Tuning a nanobody against Armadillo repeat-containing protein 8

The starting design is a 124-residue nanobody directed at Armadillo repeat-containing protein 8 from rosids, and the target sequence may represent just one domain of that protein. All structures and binding effects described here are computed, not measured.

Target: MPTSASTHRPEDLLTRLRSANADADAKLKALREVKNQIIGNRTKKLSYIKLGAVPAVVSVLAATADDCSSVLVQSAAALGSFACGFEAGVQAVLRAGAFPHLLRLLSNSNGKVVSQLI

Starting design: QVQLVESGGGLVQAGDSLTLSCAASGRTSSIDEVGWFRQHPGKEREFVASIDWRTGSTYYADSVKGRFTISRDDVKNMVYLQMNSLKPEDTAVYYCAAIALVYRGGLPSFSLYWGQGTQVTVSS

Computed backbone of the complex, before any changes:
Amino acid sequence: MPTSASTHRPEDLLTRLRSANADADAKLKALREVKNQIIGNRTKKLSYIKLGAVPAVVSVLAATADDCSSVLVQSAAALGSFACGFEAGVQAVLRAGAFPHLLRLLSNSNGKVVSQLI
Amino acid sequence: QVQLVESGGGLVQAGDSLTLSCAASGRTSSIDEVGWFRQHPGKEREFVASIDWRTGSTYYADSVKGRFTISRDDVKNMVYLQMNSLKPEDTAVYYCAAIALVYRGGLPSFSLYWGQGTQVTVSS
């Protein structure tokens, strides 16, 4: 009952992020949960990076329509949480090619999206 | 810290070409992406073009594709915006921007740096 909402397995969350058929609300919830699990937790950050979480989040960022700001904001926030004070996270974000997408979004109504990473 | 200085703006006529330059100084080895933005009078800044510092991959706004070319000289730490077939609607202040890796207290983070801008005016 309440136990399933707070202890989602990393593999299940990433499956939702990678799903072409998952709706925006499902992706939003998965992004928030990944972010919540990794904040302040280097072991969890490494586990998610090894599972390919950073490329998965960049793919969500790249594929999400510019007017779907909630998903864009949470994608950038999750990337920022991986990179915050953590060299392996910084390198994963760089390797995944996040910054062209973030710069492109600076000039539209989602200009705050880049501030989540920076 | 990274410092960016734009140059090459000026007054030109429609159909002319102009090349803008962006000189980067300071901790330039930490730069990851450099881009150009422009701001029309009374409007928000808009993205024009960017170049990935390591791969050289380029990205363009639809309004400038085929007319503008972004390039770099990583020996001189320069980024260029070649603007061809200029139109009056290209009139704006053009800004260089860079995303760079910065360490604060030994902790890595990304920072966004802006230049001061250079005016481009295209008369008909």
């Amino acid at each position: 009952m309440p136990t399933s909402a707070s202890t989602h397995r990393p593999e299940d969350l990433l499956t939702r992020l990678r799903s072409a058929n998952a709706d925006a609300d499902a992706k939003l919830k998965a992004l928030r949960e990944v972010k919540n699990q990794i904040i302040g937790n280097r072991t969890k950050k490494l586990s998610y990076i090894k599972l390919g979480a950073v490329p998965a989040v960049v793919s969500v960022l790249a594929a999400t329509a510019d007017d779907c700001s909630s998903v864009l904001v949470q994608s950038a926030a999750a990337l920022g949480s991986f990179a915050c004070g953590f060299e392996a996270g910084v390198q994963a974000v760089l390797r995944a090619g996040a910054f062209p997408h973030l710069l492109r979004l600076l000039s539209n109504s989602n200009g705050k999206v880049v501030s989540q990473l920076i | 810290q990274v410092q960016l200085v734009e140059s090459g703006g000026g007054l030109v006529q429609a159909g002319d070409s102009l090349t803008l330059s962006c000189a980067a100084s300071g901790r330039t080895s930490s730069i990851d992406e450099v881009g150009w933005f422009r701001q029309h009078p009374g409007k928000e800044r808009e993205f024009v073009a960017s170049i990935d510092w390591r791969t050289g991959s380029t990205y363009y706004a639809d309004s400038v594709k085929g007319r503008f070319t972004i390039s770099r000289d990583d020996v001189k730490n320069m980024v260029y915006l070649q603007m061809n077939s200029l139109k009056p609607e290209d009139t704006a202040v053009y800004y260089c921007a860079a995303i760079a890796l910065v360490y604060r207290g030994g902790l890595p983070s990304f920072s966004l740096y802006w230049g001061q801008g250079t005016q481009v005016t295209v008369s008909s």

Residues are numbered sequentially along each chain, not by an antibody scheme. The nanobody lies across a largely helical, nonpolar surface. Its CDR1 places Asp32 against target Leu94, and Glu33 against target Phe99, Pro100 and Leu103. Tyr59 of CDR2 also meets that proline. Framework residues Phe37 and Phe47 together cover target Leu103, Arg104 and Leu106, and the Phe47 backbone hydrogen-bonds to target Ser107.

CDR3 supplies the rest. Its Ile99, Leu101, Phe110 and Leu112 rest on hydrophobic side chains, its Tyr103 hydrogen-bonds to target Glu87, and its Leu107 and Pro108 meet the target loop around Gly85. Each trial makes one or more swaps in the best design so far, called the reference, and is judged against it.

1. I99T probably impairs binding severely. In the reference, binder Ile99 touches target Phe99, Leu103 and Ile118. With threonine there, the complex cannot be placed reliably, so the new contacts are unknown. A plausible cause is the cost of putting a hydroxyl group among hydrophobic side chains.

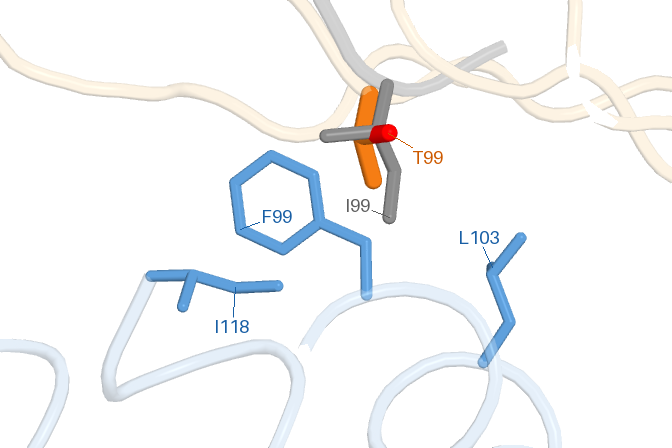
The I99T swap, with the old side chain in gray, the new one in orange, and target Phe99, Leu103 and Ile118 in blue. Throughout, dashed lines are the polar contacts of just the one model drawn; some don't hold up in repeat predictions, and the text doesn't count them.

2. Following E33F + I99V, predicted binding is enhanced. Binder Phe33 meets target Phe99, Pro100 and Leu103, as the glutamate did, while the shorter binder Val99 keeps only target Phe99. An aromatic ring likely suits this nonpolar patch better than a carboxylate, which is costly to pull out of water. The swaps come together, however, so neither can take the credit alone. Both enter the reference.

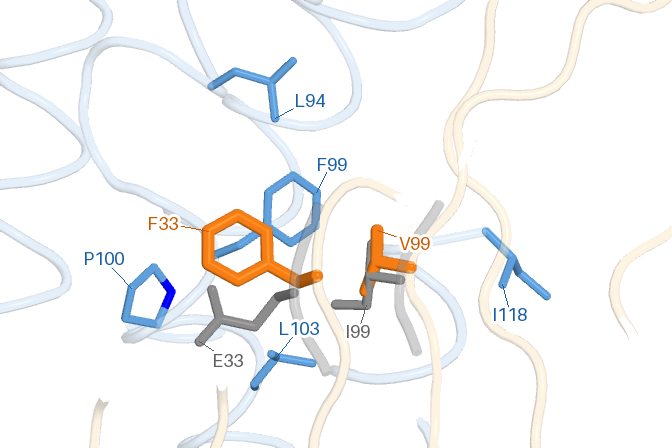
E33F + I99V beside target Leu94, Phe99, Pro100, Leu103 and Ile118.

3. Grafting Y59F + V99I onto the reference loosens its modelled grip. Binder residue 59 still touches target Pro100 without its hydroxyl. The restored Ile99 reaches target Leu103 again, but binder Phe33 loses its contact with that leucine. The two side chains may compete for space, though the missing hydroxyl could also matter. Neither swap is kept.

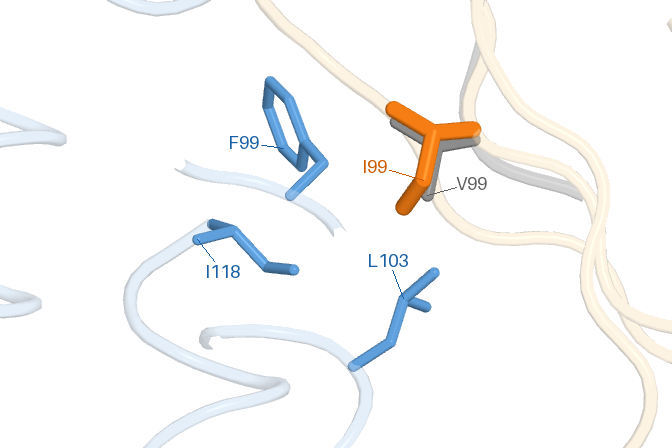
V99I with target Phe99, Leu103 and Ile118.

4. According to the structural model, F33W + L107Q greatly decreases binding. Binder Trp33 retains target Phe99, Pro100 and Leu103, whereas Gln107 in CDR3 only grazes target Gly85, where the leucine rested. The larger ring may fit poorly, the polar glutamine may weaken the loop contact, or both. The reference stands.

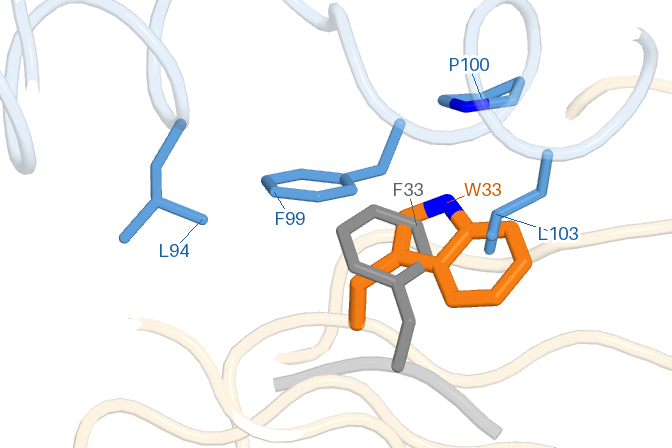
F33W against target Leu94, Phe99, Pro100 and Leu103.

5. For L101I, the predicted verdict is a gain. Binder residue 101 sits on target Val90 before and after, and binder Phe110 picks up a contact with target Val93. Isoleucine is as large as leucine but branches closer to the backbone, which may help CDR3 settle against the helix. Ile101 is carried forward.

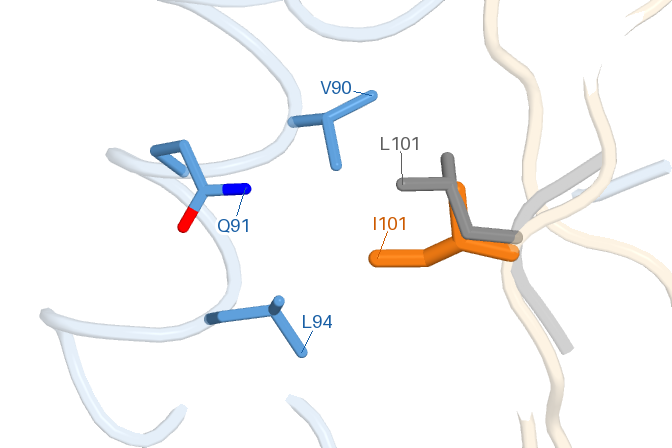
L101I near target Val90, Gln91 and Leu94.

6. With P108T, the model expects binding to fall sharply. Binder Pro108 forms a backbone-to-backbone hydrogen bond with target Gly85 and nestles against that residue and target Phe86, Glu87 and Val90. The threonine variant has no dependable binding position and is dropped. Proline's compact ring restricts the backbone, so it may hold CDR3 in a shape that matches this loop.

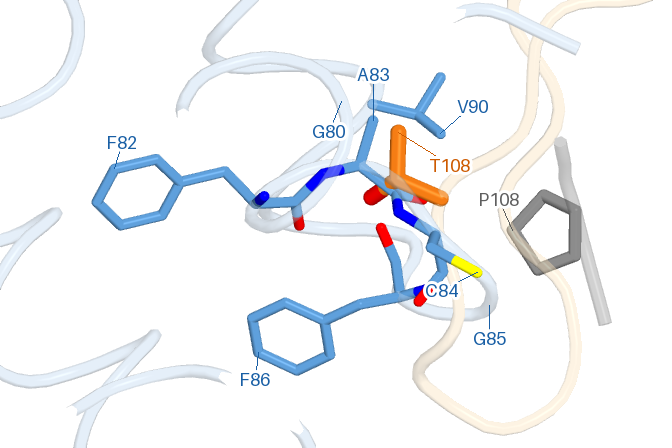
P108T laid onto the earlier design's pose, with target residues including Gly85, Phe86 and Val90.

7. I101Y is predicted to impair binding badly. Binder Tyr101 stays on target Val90 and adds a hydrogen bond to target Glu87, but binder Phe110 loses target Val93. The bulky ring may disturb neighbouring packing, and a new hydrogen bond need not repay that cost, since it replaces bonds to water. Ile101 stays.

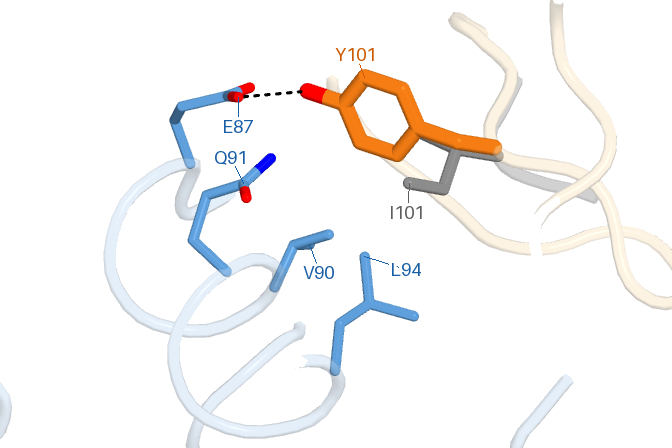
I101Y among target Glu87, Val90, Gln91 and Leu94.

8. After F110I, computed binding is greatly reduced. Binder Phe110 spans target Ala83, Val90, Val93, Leu94 and Phe99, a broad hydrophobic surface. No trustworthy arrangement emerges for the isoleucine variant, whose smaller, branched side chain presumably cannot cover the same area. The swap is discarded.

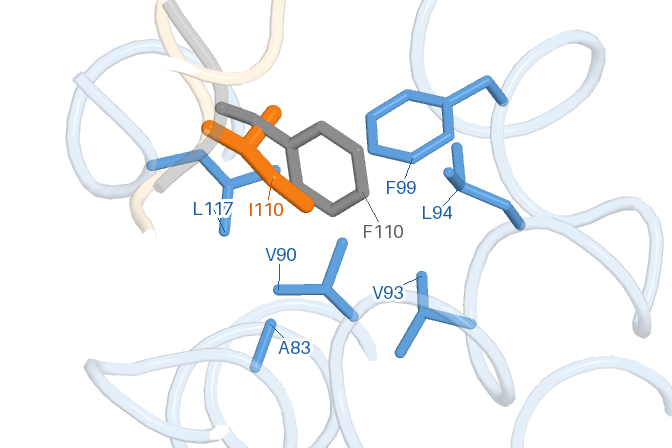
F110I with target Ala83, Val90, Val93, Leu94, Phe99 and Leu117.

9. Adding F33D + Y103R to the reference greatly weakens its predicted hold. Binder Asp33 keeps target Phe99 but gives up target Pro100 and Leu103. Binder Arg103 forms a salt bridge with target Glu87 in place of the tyrosine's hydrogen bond. A short, charged residue on the nonpolar patch is a likely liability, but the arginine's own effect cannot be separated out. Both swaps are dropped.

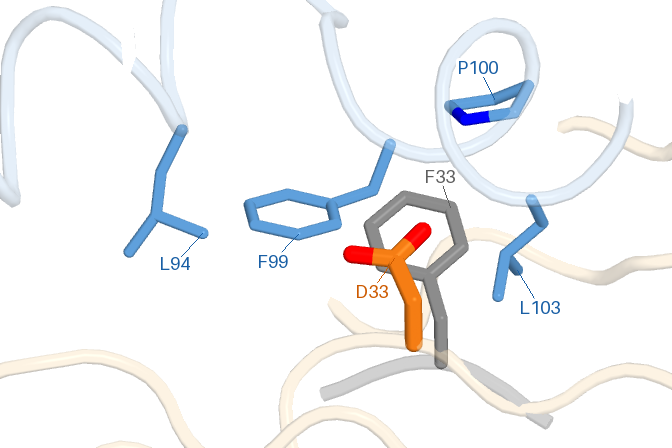
F33D facing target Leu94, Phe99, Pro100 and Leu103.

10. In the structural model, L107Y decreases binding by a wide margin. Binder Tyr107 lies against target Gly85 just as the leucine does, while elsewhere binder Phe33 loses target Leu103. The ring might shift the nanobody as a whole, but these contacts do not explain so large a loss. Leu107 is retained.

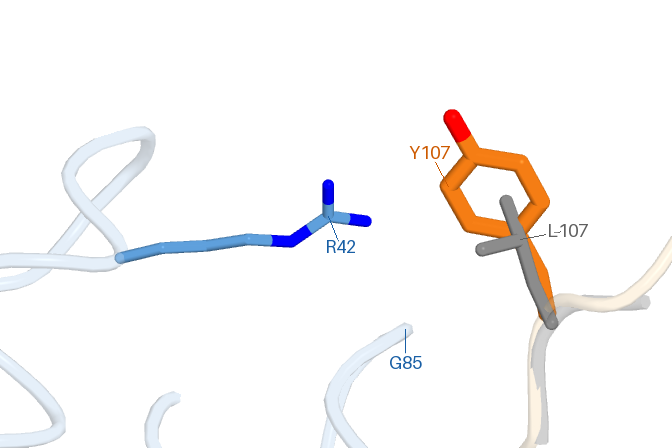
L107Y beside target Arg42 and Gly85.

11. The computed verdict on F110L is a large loss. Leucine replaces the binder ring that bridges target Ala83, Val90, Val93, Leu94 and Phe99, and the nanobody's placement becomes uncertain. Together with trial 8, this suggests that hydrophobicity alone is not enough and that the ring's size or flatness matters. The reference is unchanged.

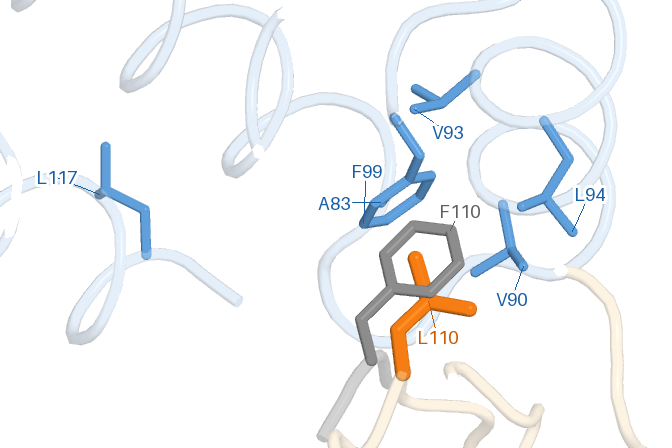
F110L amid target Ala83, Val90, Val93, Leu94, Phe99 and Leu117.

12. For F33M + I101Y, binding is expected to fall steeply. The swaps alter both the ring on target Phe99, Pro100 and Leu103 and the side chain on target Val90, and the resulting complex is too uncertain for its contacts to be read. Because I101Y alone gives a large predicted loss, this trial says little about methionine. Neither swap is adopted.

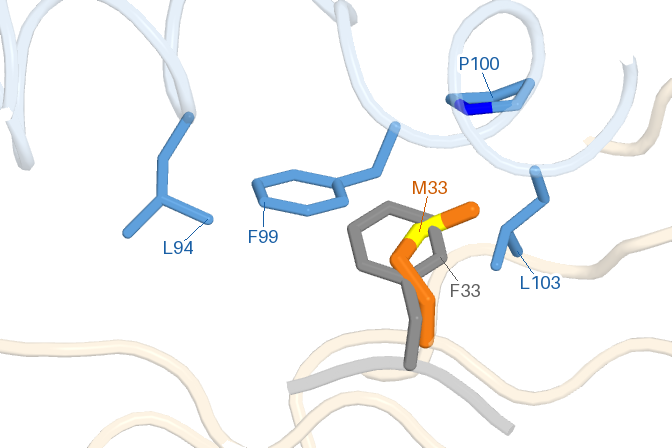
F33M near target Leu94, Phe99, Pro100 and Leu103.

13. F33V is predicted to weaken binding greatly. Binder Val33 touches target Phe99 but no longer reaches target Pro100 or Leu103. Position 33 changes alone here, and valine is nonpolar, so the likely problem is a side chain too short to cover the patch. Phe33 remains.

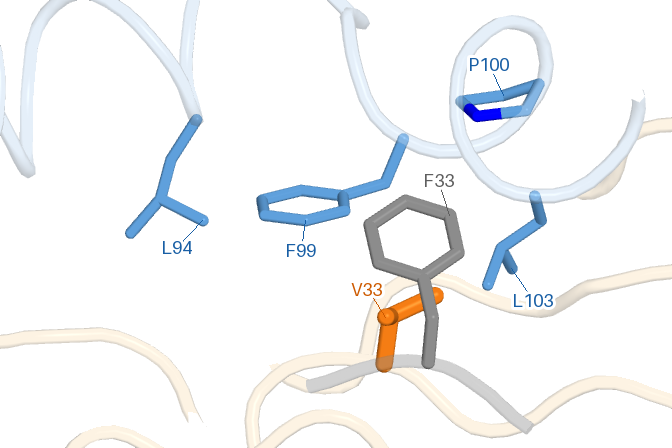
F33V with target Leu94, Phe99, Pro100 and Leu103.

14. Following S50W, modelled binding is reduced. Ser50 in CDR2 hardly reaches target Leu103. Tryptophan makes real contact with it, but binder Phe33 loses target Pro100. Filling the gap with so large a ring may crowd an existing interaction. The reference keeps its serine.

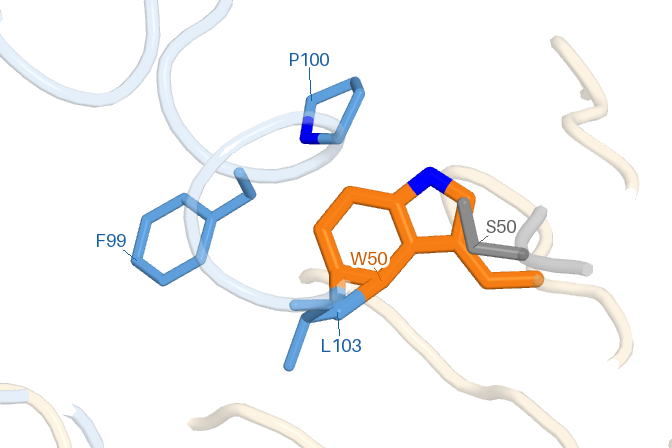
S50W next to target Phe99, Pro100 and Leu103.

15. Grafting D32V onto the reference greatly improves its predicted grip. This CDR1 position rests on target Leu94 in both designs, so the partner is the same and the chemistry differs. Valine probably offers the leucine a matching nonpolar surface while avoiding the cost of partly burying a charge. Val32 joins the reference.

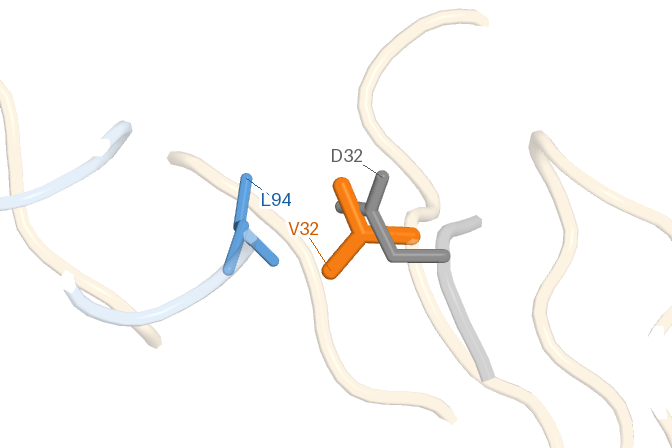
D32V against target Leu94.

16. According to the model, F110I decreases binding when repeated with Val32 in place. This time the contacts can be read: binder Ile110 keeps target Ala83 and Phe99 but loses target Val90, Val93 and Leu94. That supports the idea that the ring is needed for its reach. The penalty is milder than in trial 8, perhaps because binder Val32 helps anchor the complex, but Phe110 stays.

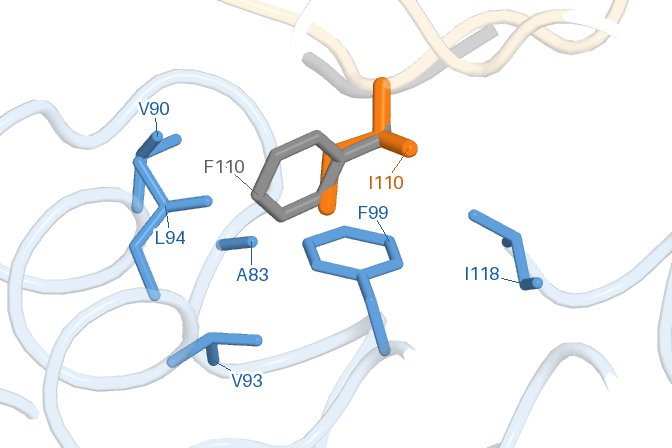
F110I with target Ala83, Val90, Val93, Leu94, Phe99 and Ile118.

17. For F33Y, the predicted verdict is roughly neutral. Binder Tyr33 covers target Phe99, Pro100 and Leu103 just as phenylalanine does. The shared ring appears to do the work, with the hydroxyl adding little benefit or cost. The reference keeps Phe33.

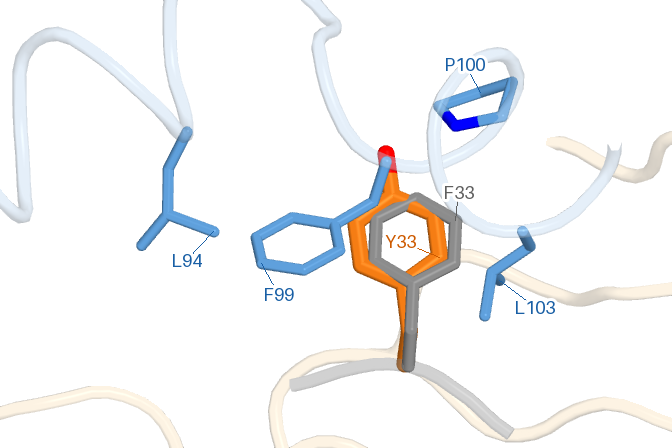
F33Y beside target Leu94, Phe99, Pro100 and Leu103.

18. With P108W, the model expects a large fall in binding. Binder Trp108 preserves the backbone hydrogen bond to target Gly85 and still touches target Glu87, but the close fit against target Gly85, Phe86 and Val90 disappears. Binder Tyr103 also loses its hydrogen bond to target Glu87. The backbone bond seems insufficient without proline's compact shape, and the swap is rejected.

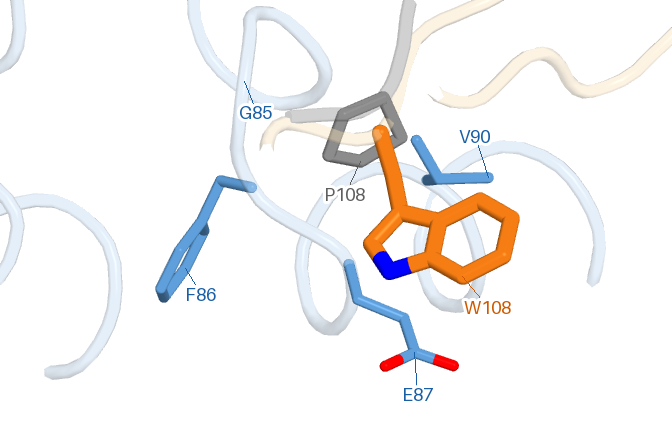
P108W with target Gly85, Phe86, Glu87 and Val90.

The best design overall is the reference set in trial 15, which carries D32V + E33F + I99V + L101I. It is predicted to bind far better than the starting design, and its interface is modelled with confidence.

Final design: QVQLVESGGGLVQAGDSLTLSCAASGRTSSIVFVGWFRQHPGKEREFVASIDWRTGSTYYADSVKGRFTISRDDVKNMVYLQMNSLKPEDTAVYYCAAVAIVYRGGLPSFSLYWGQGTQVTVSS

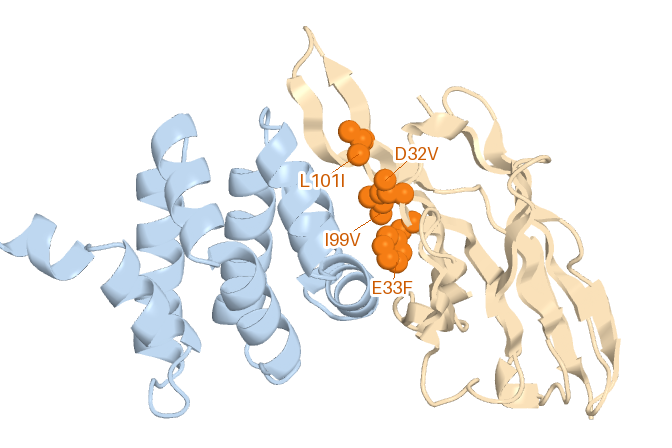
The whole final complex, with the target in pale blue, the binder in pale orange and the side chains that differ from the start as orange spheres.

Against this target, the predictions favor a closely fitted nonpolar surface built around two aromatic rings. Binder position 33 does best with phenylalanine or tyrosine, covering target Phe99, Pro100 and Leu103. Binder position 110 prefers phenylalanine, spanning target Ala83, Val90, Val93, Leu94 and Phe99. Around these, the predictions favor branched hydrophobic residues on the binder: Val32 on target Leu94, Ile101 on target Val90, and Val99 on target Phe99, although the last is never tested alone.

At the target's Gly85 loop, binder Pro108 and Leu107 fare better than the replacements tried. Binder Tyr103 supplies a hydrogen bond to target Glu87, though its separate worth is untested. The predictions argue against charged or small polar side chains on the hydrophobic surface, against shrinking either aromatic anchor, and against bulky rings at binder positions 50, 101, 107 and 108, where each ring tried comes with a lost contact elsewhere.